Target, the cell shape determination protein CcmA from Betaproteobacteria: MSNQTDSLESVVIGDGVVVRGTFTVPSKAIVNGVIEGDLTAEEVLIGPTGKITGRVSAKVIDVRGQLHNTIISEKSLIVRSTGKIAGKVQYSEIEIEKGGEIEGTLSQGADGPALQVGAPGTVA

Starting nanobody, numbered sequentially rather than by an antibody scheme: EVQLVESGGGLVQPGRSLTLSCAASGFTVDKFYMGWYRQAPGKQRELVAAIFDQARLYADSVKGRFTISRDNAKNSIYLQMNSLRPEDTALYYCAAQSQRTKRIYWGQGTQVTVSS

A model of the two together, with the target as the first chain:
């Protein structure tokens, strides 16, 4: 009766850790330290202390720290209130909490007539 | 009812500037996701710029030349278009997206033509 796919093939980069290189993580990467280089995963969570400079590619990217240069989210990009993104950003859907910062260019593909900029819903 | 009215379009020479305005009614612009889209003849409508709180998002083709801004007192958004090029020729639409319903509202558009 158990599904055990959620505990495998993951990585956690702790606060204070600095790594350089190219990282492919089959499932989830949690980044509370610094990555200089490329990260590919199914899901990436950048904690408030985390920073990635280079290229981040995932289906879901949840940002509470800093992302610089190239950010590619195949499905969802979530920029939390402490999150800061600078550079070229690609997404299918984006959610931005109040306080989240984005400066740069973006591409939403050919189907992007919609302003899919997320926030806590409060207006009818 | 939600309404968006664009203005400021026109015919200009390459290298010149224009400012587009979008006056909103039926909602307050700081509560909606706001943006500018454009559609050239024979092309699909594309996002030019978007604004929400501290976030500003620009199409790569206009970054550095166009600036989106918001004036809450006038319940309006603007698009400052500098260094205009013939490829910027398009019908420009103001758009607003409700955070709650995800519904998108469109203005009628204002024409910008960049030609010698």

Every structure and every gain, loss or tie described here was computed, not measured.

## Design 1: Y33->W, D53->T

In the starting nanobody, the first baseline, Y33 in CDR1 grazed target L115, while D53 in CDR2 lay against target K98 and hydrogen-bonded to the backbone of target G99. With both replaced, the design was far less likely to bind, by the model. No reliable pose emerged, and the effect of the bulkier ring could not be separated from that of the lost carboxylate.

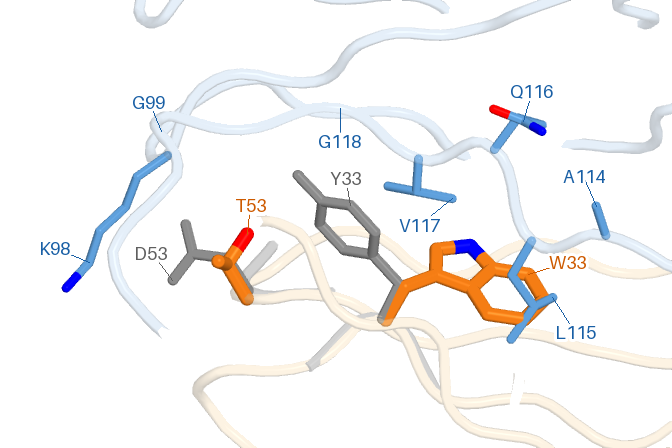
Y33->W and D53->T on the baseline pose near target K98, G99 and L115, with old side chains gray, new ones orange and target residues blue. Here and below, any dashes link polar atoms that lie close in one sampled model; the text goes by what most predictions agree on, which may be fewer bonds.

## Design 2: R56->Y

R56 in CDR2 made a backbone-to-backbone hydrogen bond with I102, in a strand of the target. The model rated the tyrosine variant much less likely to bind and could not place it with confidence. Either residue can make that backbone bond, so the contact did not explain the loss.

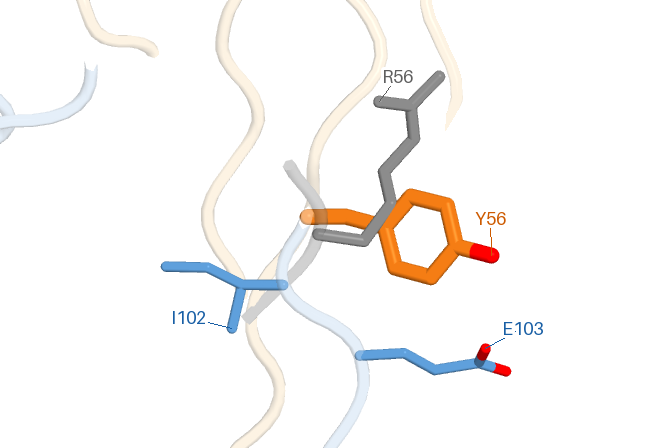
R56->Y on the baseline pose, beside target I102 and E103.

## Design 3: D53->Q

This change altered only binder D53, the neighbour of target K98 and G99. Predicted binding became far less likely, with no dependable pose. Glutamine is longer and uncharged, which suggested that a short acidic side chain suited this lysine-bearing target loop.

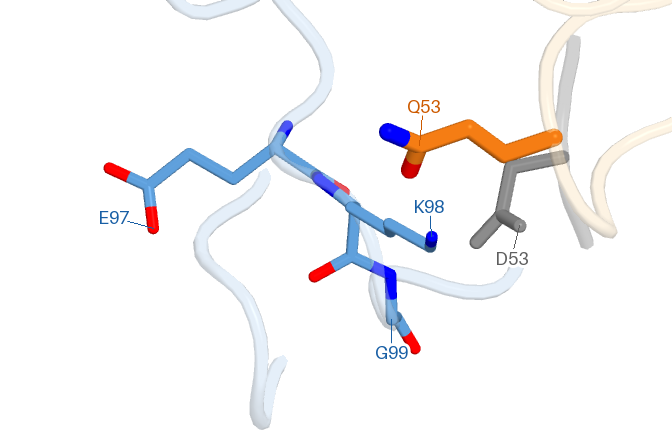
D53->Q on the baseline pose, with target E97, K98 and G99.

## Design 4: Y33->R

Arginine replaced binder Y33, which had only a light contact with target L115. The result was far less likely to bind, by the model, and its placement was uncertain. A long, positively charged side chain was probably a poor match for these largely nonpolar surroundings.

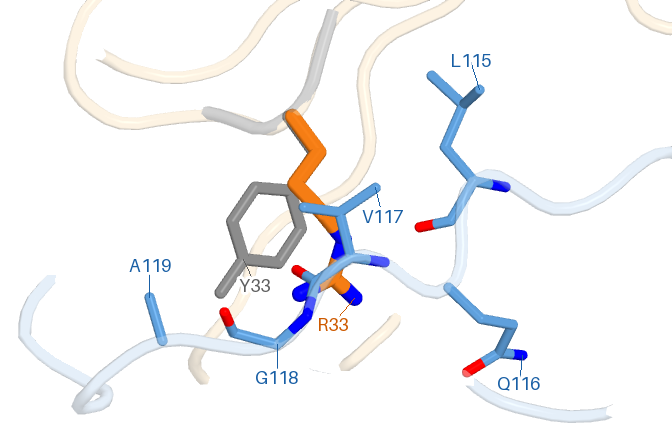
Y33->R on the baseline pose, near target L115 through A119.

## Design 5: K31->V, M34->I, T101->F

Neither K31 in CDR1 nor T101 in CDR3 had a lasting contact with the target, and M34 in CDR1 just brushed target L115. Together the changes made binding much less likely in the model, leaving no trustworthy pose. Such sparse contacts offered no explanation, though an effect on the shape of the binder's loops was possible.

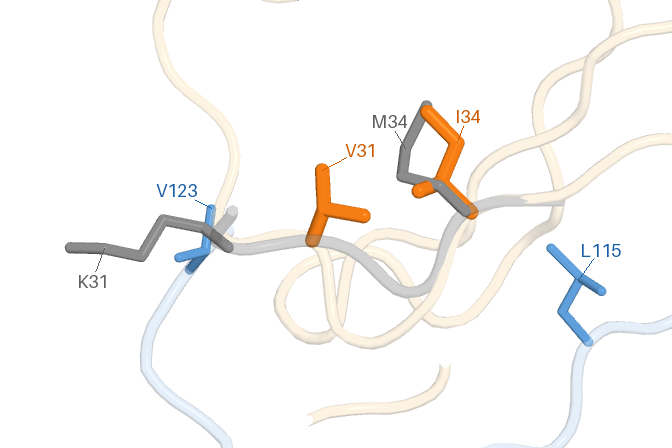
K31->V and M34->I on the baseline pose, with target L115 and V123.

## Design 6: Q54->E

Q54 in CDR2 rested against target E101. With glutamate there, the model judged binding far less likely and found no convincing arrangement. The two side chains are nearly the same size, so repulsion between the new negative charge and target E101 was the likely cause.

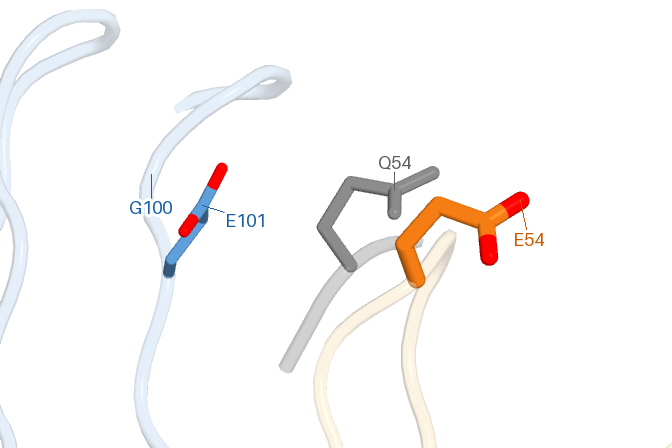
Q54->E on the baseline pose, next to target G100 and E101.

## Design 7: L57->E

L57 in CDR2 sat against the hydrophobic target residues I102 and L106. The modelled likelihood of binding fell sharply, and no pose was well supported. Burying a carboxylate among nonpolar side chains costs it its water without supplying a partner, which plausibly accounted for the fall.

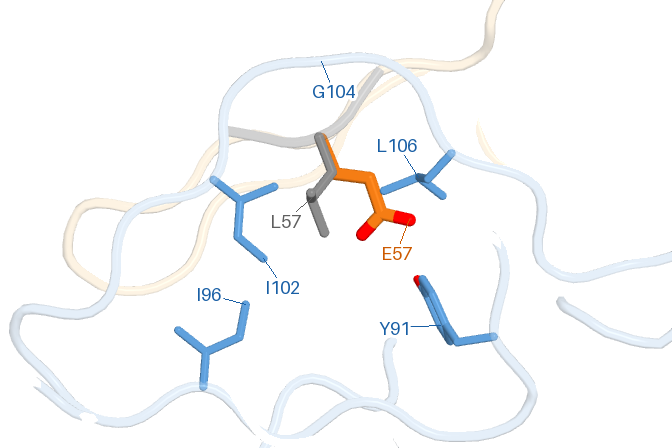
L57->E on the baseline pose, among target Y91, I96, I102 and L106.

## Design 8: Y33->L

The baseline was still the starting nanobody, whose Y33 skimmed target L115. Leucine made the design more likely to bind, by the model, and it became the new baseline.

The pose shifted, leaving L33 in light contact with target I94 and I96. In CDR3, Q99 now leaned on target I96 and hydrogen-bonded to its backbone, and K102 formed a salt bridge with target E95. Framework Y37 lost its hydrogen bond to the backbone of target L115. Since leucine itself touched so little, the gain probably came from letting CDR3 reach the target strand.

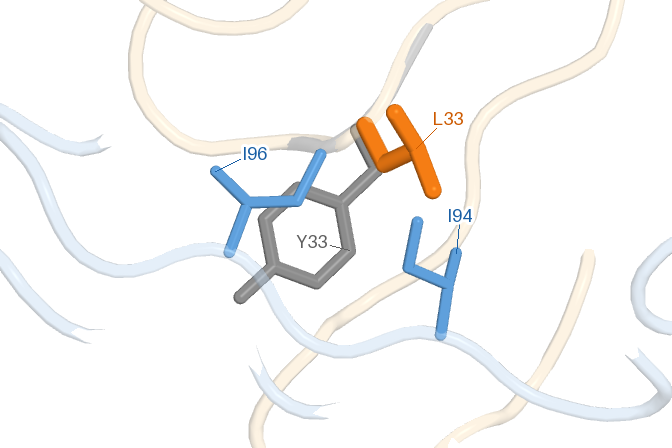
Y33->L near target I94 and I96, with the old binder laid onto the new pose.

## Design 9: F52->Q, D53->W

In CDR2, F52 contacted target I96 and E97, and D53 still met target K98 and the backbone of G99. This pair of changes was far less likely to bind than the baseline, according to the model.

Q52 kept only the contact with target I96. W53 spread across target I96, E97 and K98 and hydrogen-bonded to the backbone of I96 instead of G99. Binder L57 gained a contact with target L106, while binder Q99 no longer nestled against target I96. The new contacts apparently did not make up for losing the ring at 52, the acid at 53, or both.

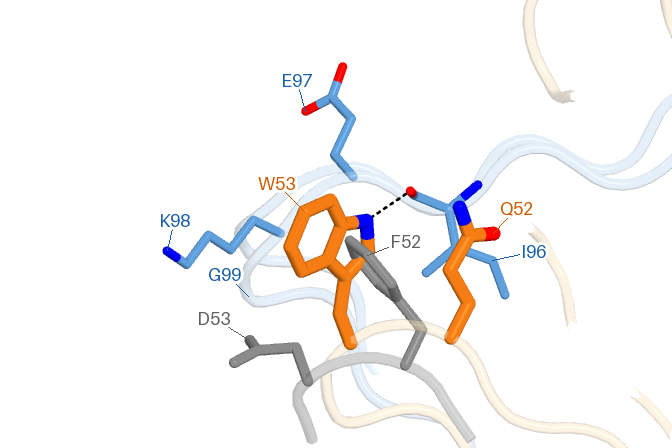
F52->Q and D53->W beside target I96, E97, K98 and G99.

## Design 10: K102->A, I104->V

In CDR3, K102 lay against target E95 and formed a salt bridge with it, whereas I104 had no persistent target contact. Shortening both left the design much less likely to bind in the model, without a reliable pose. Loss of the salt bridge was a natural explanation, but neither change was tried alone.

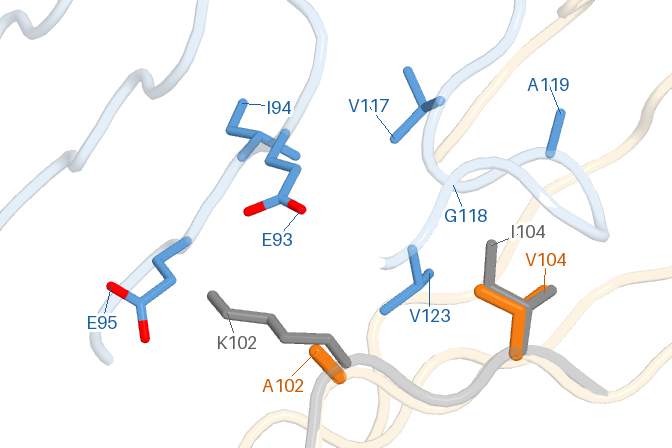
K102->A and I104->V on the baseline pose, with target residues including E95 and V117.

## Design 11: Q54->K

Lysine replaced binder Q54, which touched target E101. The model found this design more likely to bind, and it became the baseline, carrying both L33 and K54.

K54 stayed against target E101, and binder I104 picked up a contact with target L115. No salt bridge appeared at 54, but the opposite results for glutamate and lysine suggested that a positive charge was favored near target E101.

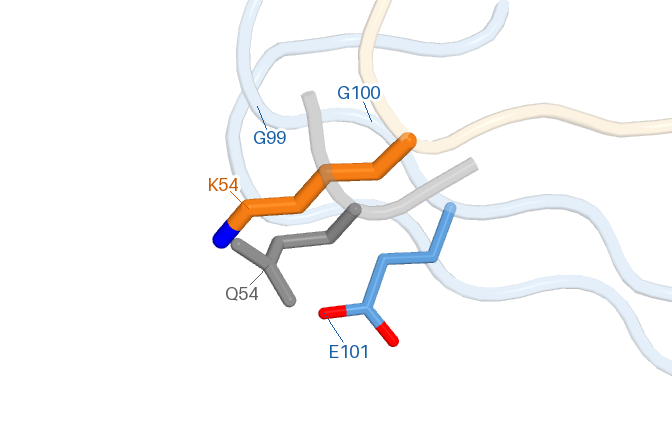
Q54->K beside target G99, G100 and E101.

## Design 12: L33->Y, F52->Y, R56->Y

Binder L33 grazed target I94 and I96, F52 rested on target I96, and R56 paired its backbone with those of target I102 and G104. With three tyrosines, predicted binding became more likely, and all three were carried into the new baseline.

The pose moved. Y33 now hydrogen-bonded to the backbone of target I96, while Y52 and Y56 kept their predecessors' contacts. Binder K54 added a backbone-to-backbone bond with target I102, and binder Q99 lost its hold on target I96. The longer strand pairing may have helped, though no single change could be credited. R56->Y had been very costly alone in design 2, so its effect seemed to depend on the surrounding sequence.

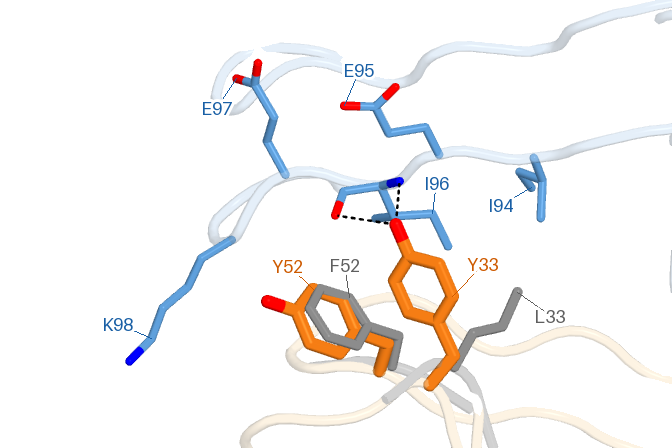
L33->Y and F52->Y along target I94 through K98.

## Design 13: Y33->S

Serine replaced binder Y33, which was hydrogen-bonded to the backbone of target I96. By the model, the design was less likely to bind, and the baseline stood.

In a shifted pose, S33 contacted target L115 and hydrogen-bonded to its backbone, and binder A50 also met that leucine. Serine kept a hydroxyl but was probably too short to reach the target strand around I96, as tyrosine and leucine could.

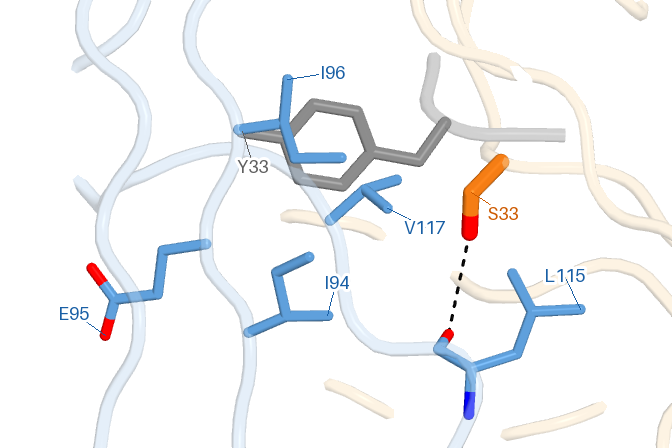
Y33->S with target I94, I96, L115 and V117.

## Design 14: K54->T

Binder K54 lay alongside target E101 and shared a backbone hydrogen bond with target I102. Threonine made binding far less likely in the model, which settled on no clear pose. Removing the positive charge fitted the earlier pattern at this position, and a side chain branched close to the backbone may also have strained the CDR2 turn.

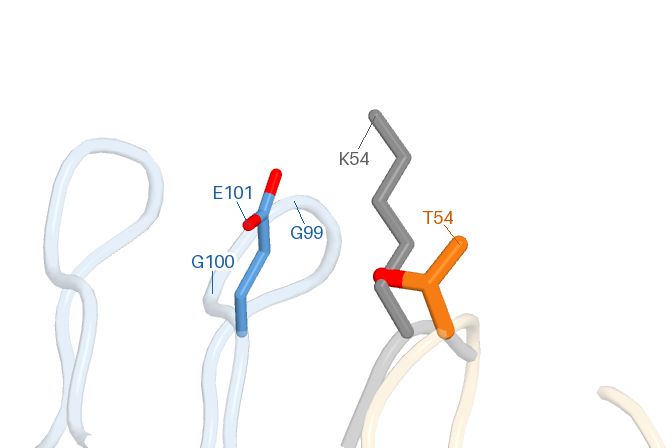
K54->T on the baseline pose, near target G99, G100 and E101.

## Design 15: K54->M, T101->W

These changes replaced binder K54, with its contacts to target E101 and I102, and binder T101, which had no regular partner on the target. The model scored the pair as much less likely to bind and gave no credible pose. Methionine has roughly lysine's reach without its charge, again pointing to electrostatics, but the tryptophan could also have been responsible.

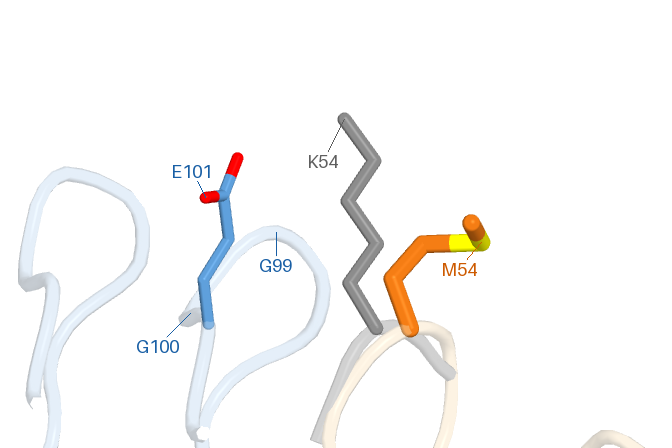
K54->M on the baseline pose, with target G99, G100 and E101.

## Design 16: Y33->L

Leucine again replaced binder Y33, which this time held a hydrogen bond to the backbone of target I96. The design was about as likely to bind as the baseline, by the model, and Y33 was kept.

The pose shifted, and L33 lightly touched target I94 and I96. Binder Q99 regained its contact and hydrogen bond with target I96, and binder K102 bonded to the backbone of target I94. These CDR3 contacts appeared to offset the lost tyrosine bond, giving two comparable ways to hold the same strand.

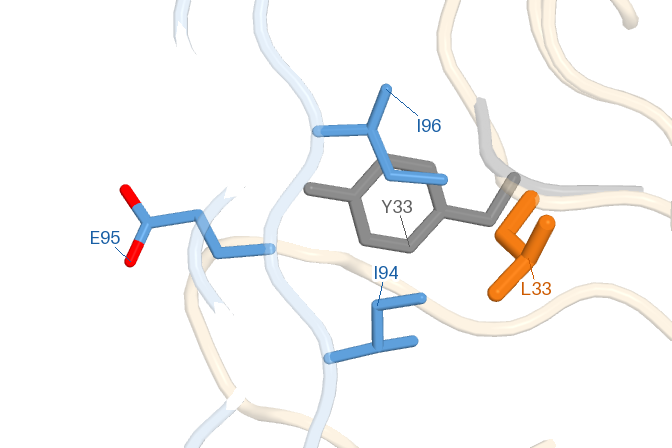
Y33->L beside target I94, E95 and I96.

## Design 17: K31->D, S98->D

Neither K31 in CDR1 nor S98 in CDR3 touched the target consistently. With aspartate at both positions, the design was more likely to bind in the model and became the baseline.

D31 formed a salt bridge with target K98, while binder D98 still had no stable partner. The pose shifted, bringing framework R45 against target P120 and CDR3 R103 against target A124. Reversing the charge near target K98 was the most plausible source of the gain, although the two changes were not separated.

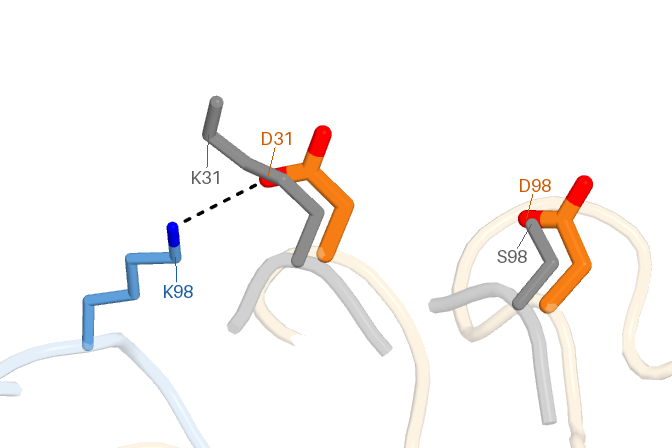
The binder changes K31->D and S98->D, shown with target K98.

## The resulting nanobody

Design 17 was the best overall: EVQLVESGGGLVQPGRSLTLSCAASGFTVDDFYMGWYRQAPGKQRELVAAIYDKAYLYADSVKGRFTISRDNAKNSIYLQMNSLRPEDTALYYCAAQDQRTKRIYWGQGTQVTVSS

It differed from the start by K31->D, F52->Y, Q54->K, R56->Y and S98->D. By the model, it was far more likely to bind than the starting nanobody, and its interface was predicted with confidence.

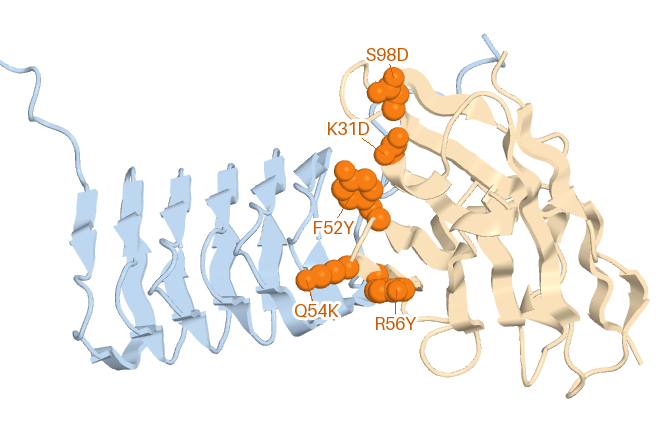
The whole final complex, with the target pale blue, the binder pale orange and the side chains that differ from the start as orange spheres.

## What the predictions favored

The predictions favored a CDR2 that paired like an extra strand with the target, using the backbones of binder positions 54, 56 and 58 against target I102, G104 and L106. Nonpolar contacts flanked this pairing: an aromatic ring at binder 52 on target I96, binder A55 on target I96 and I102, and binder L57 among target V89, Y91 and I102. Framework Y37, R45, L47 and W106 extended the interface to the target's C-terminal stretch.

Matching charges were also favored. Binder D30, D31 and D53 gathered around target K98, and lysine was the best residue tried at binder 54, beside target E101. At binder 33, tyrosine and leucine served about equally in the later background, both reaching target I96.

The changes to avoid, by the model, were an acid at binder 54 or 57, threonine at 54, glutamine at 53, and arginine or serine at 33. Every design that gave up D53 or K54 was predicted to be far less likely to bind. Results at binder 33 and 56 varied with the rest of the sequence, so changes there would need rechecking in each new background.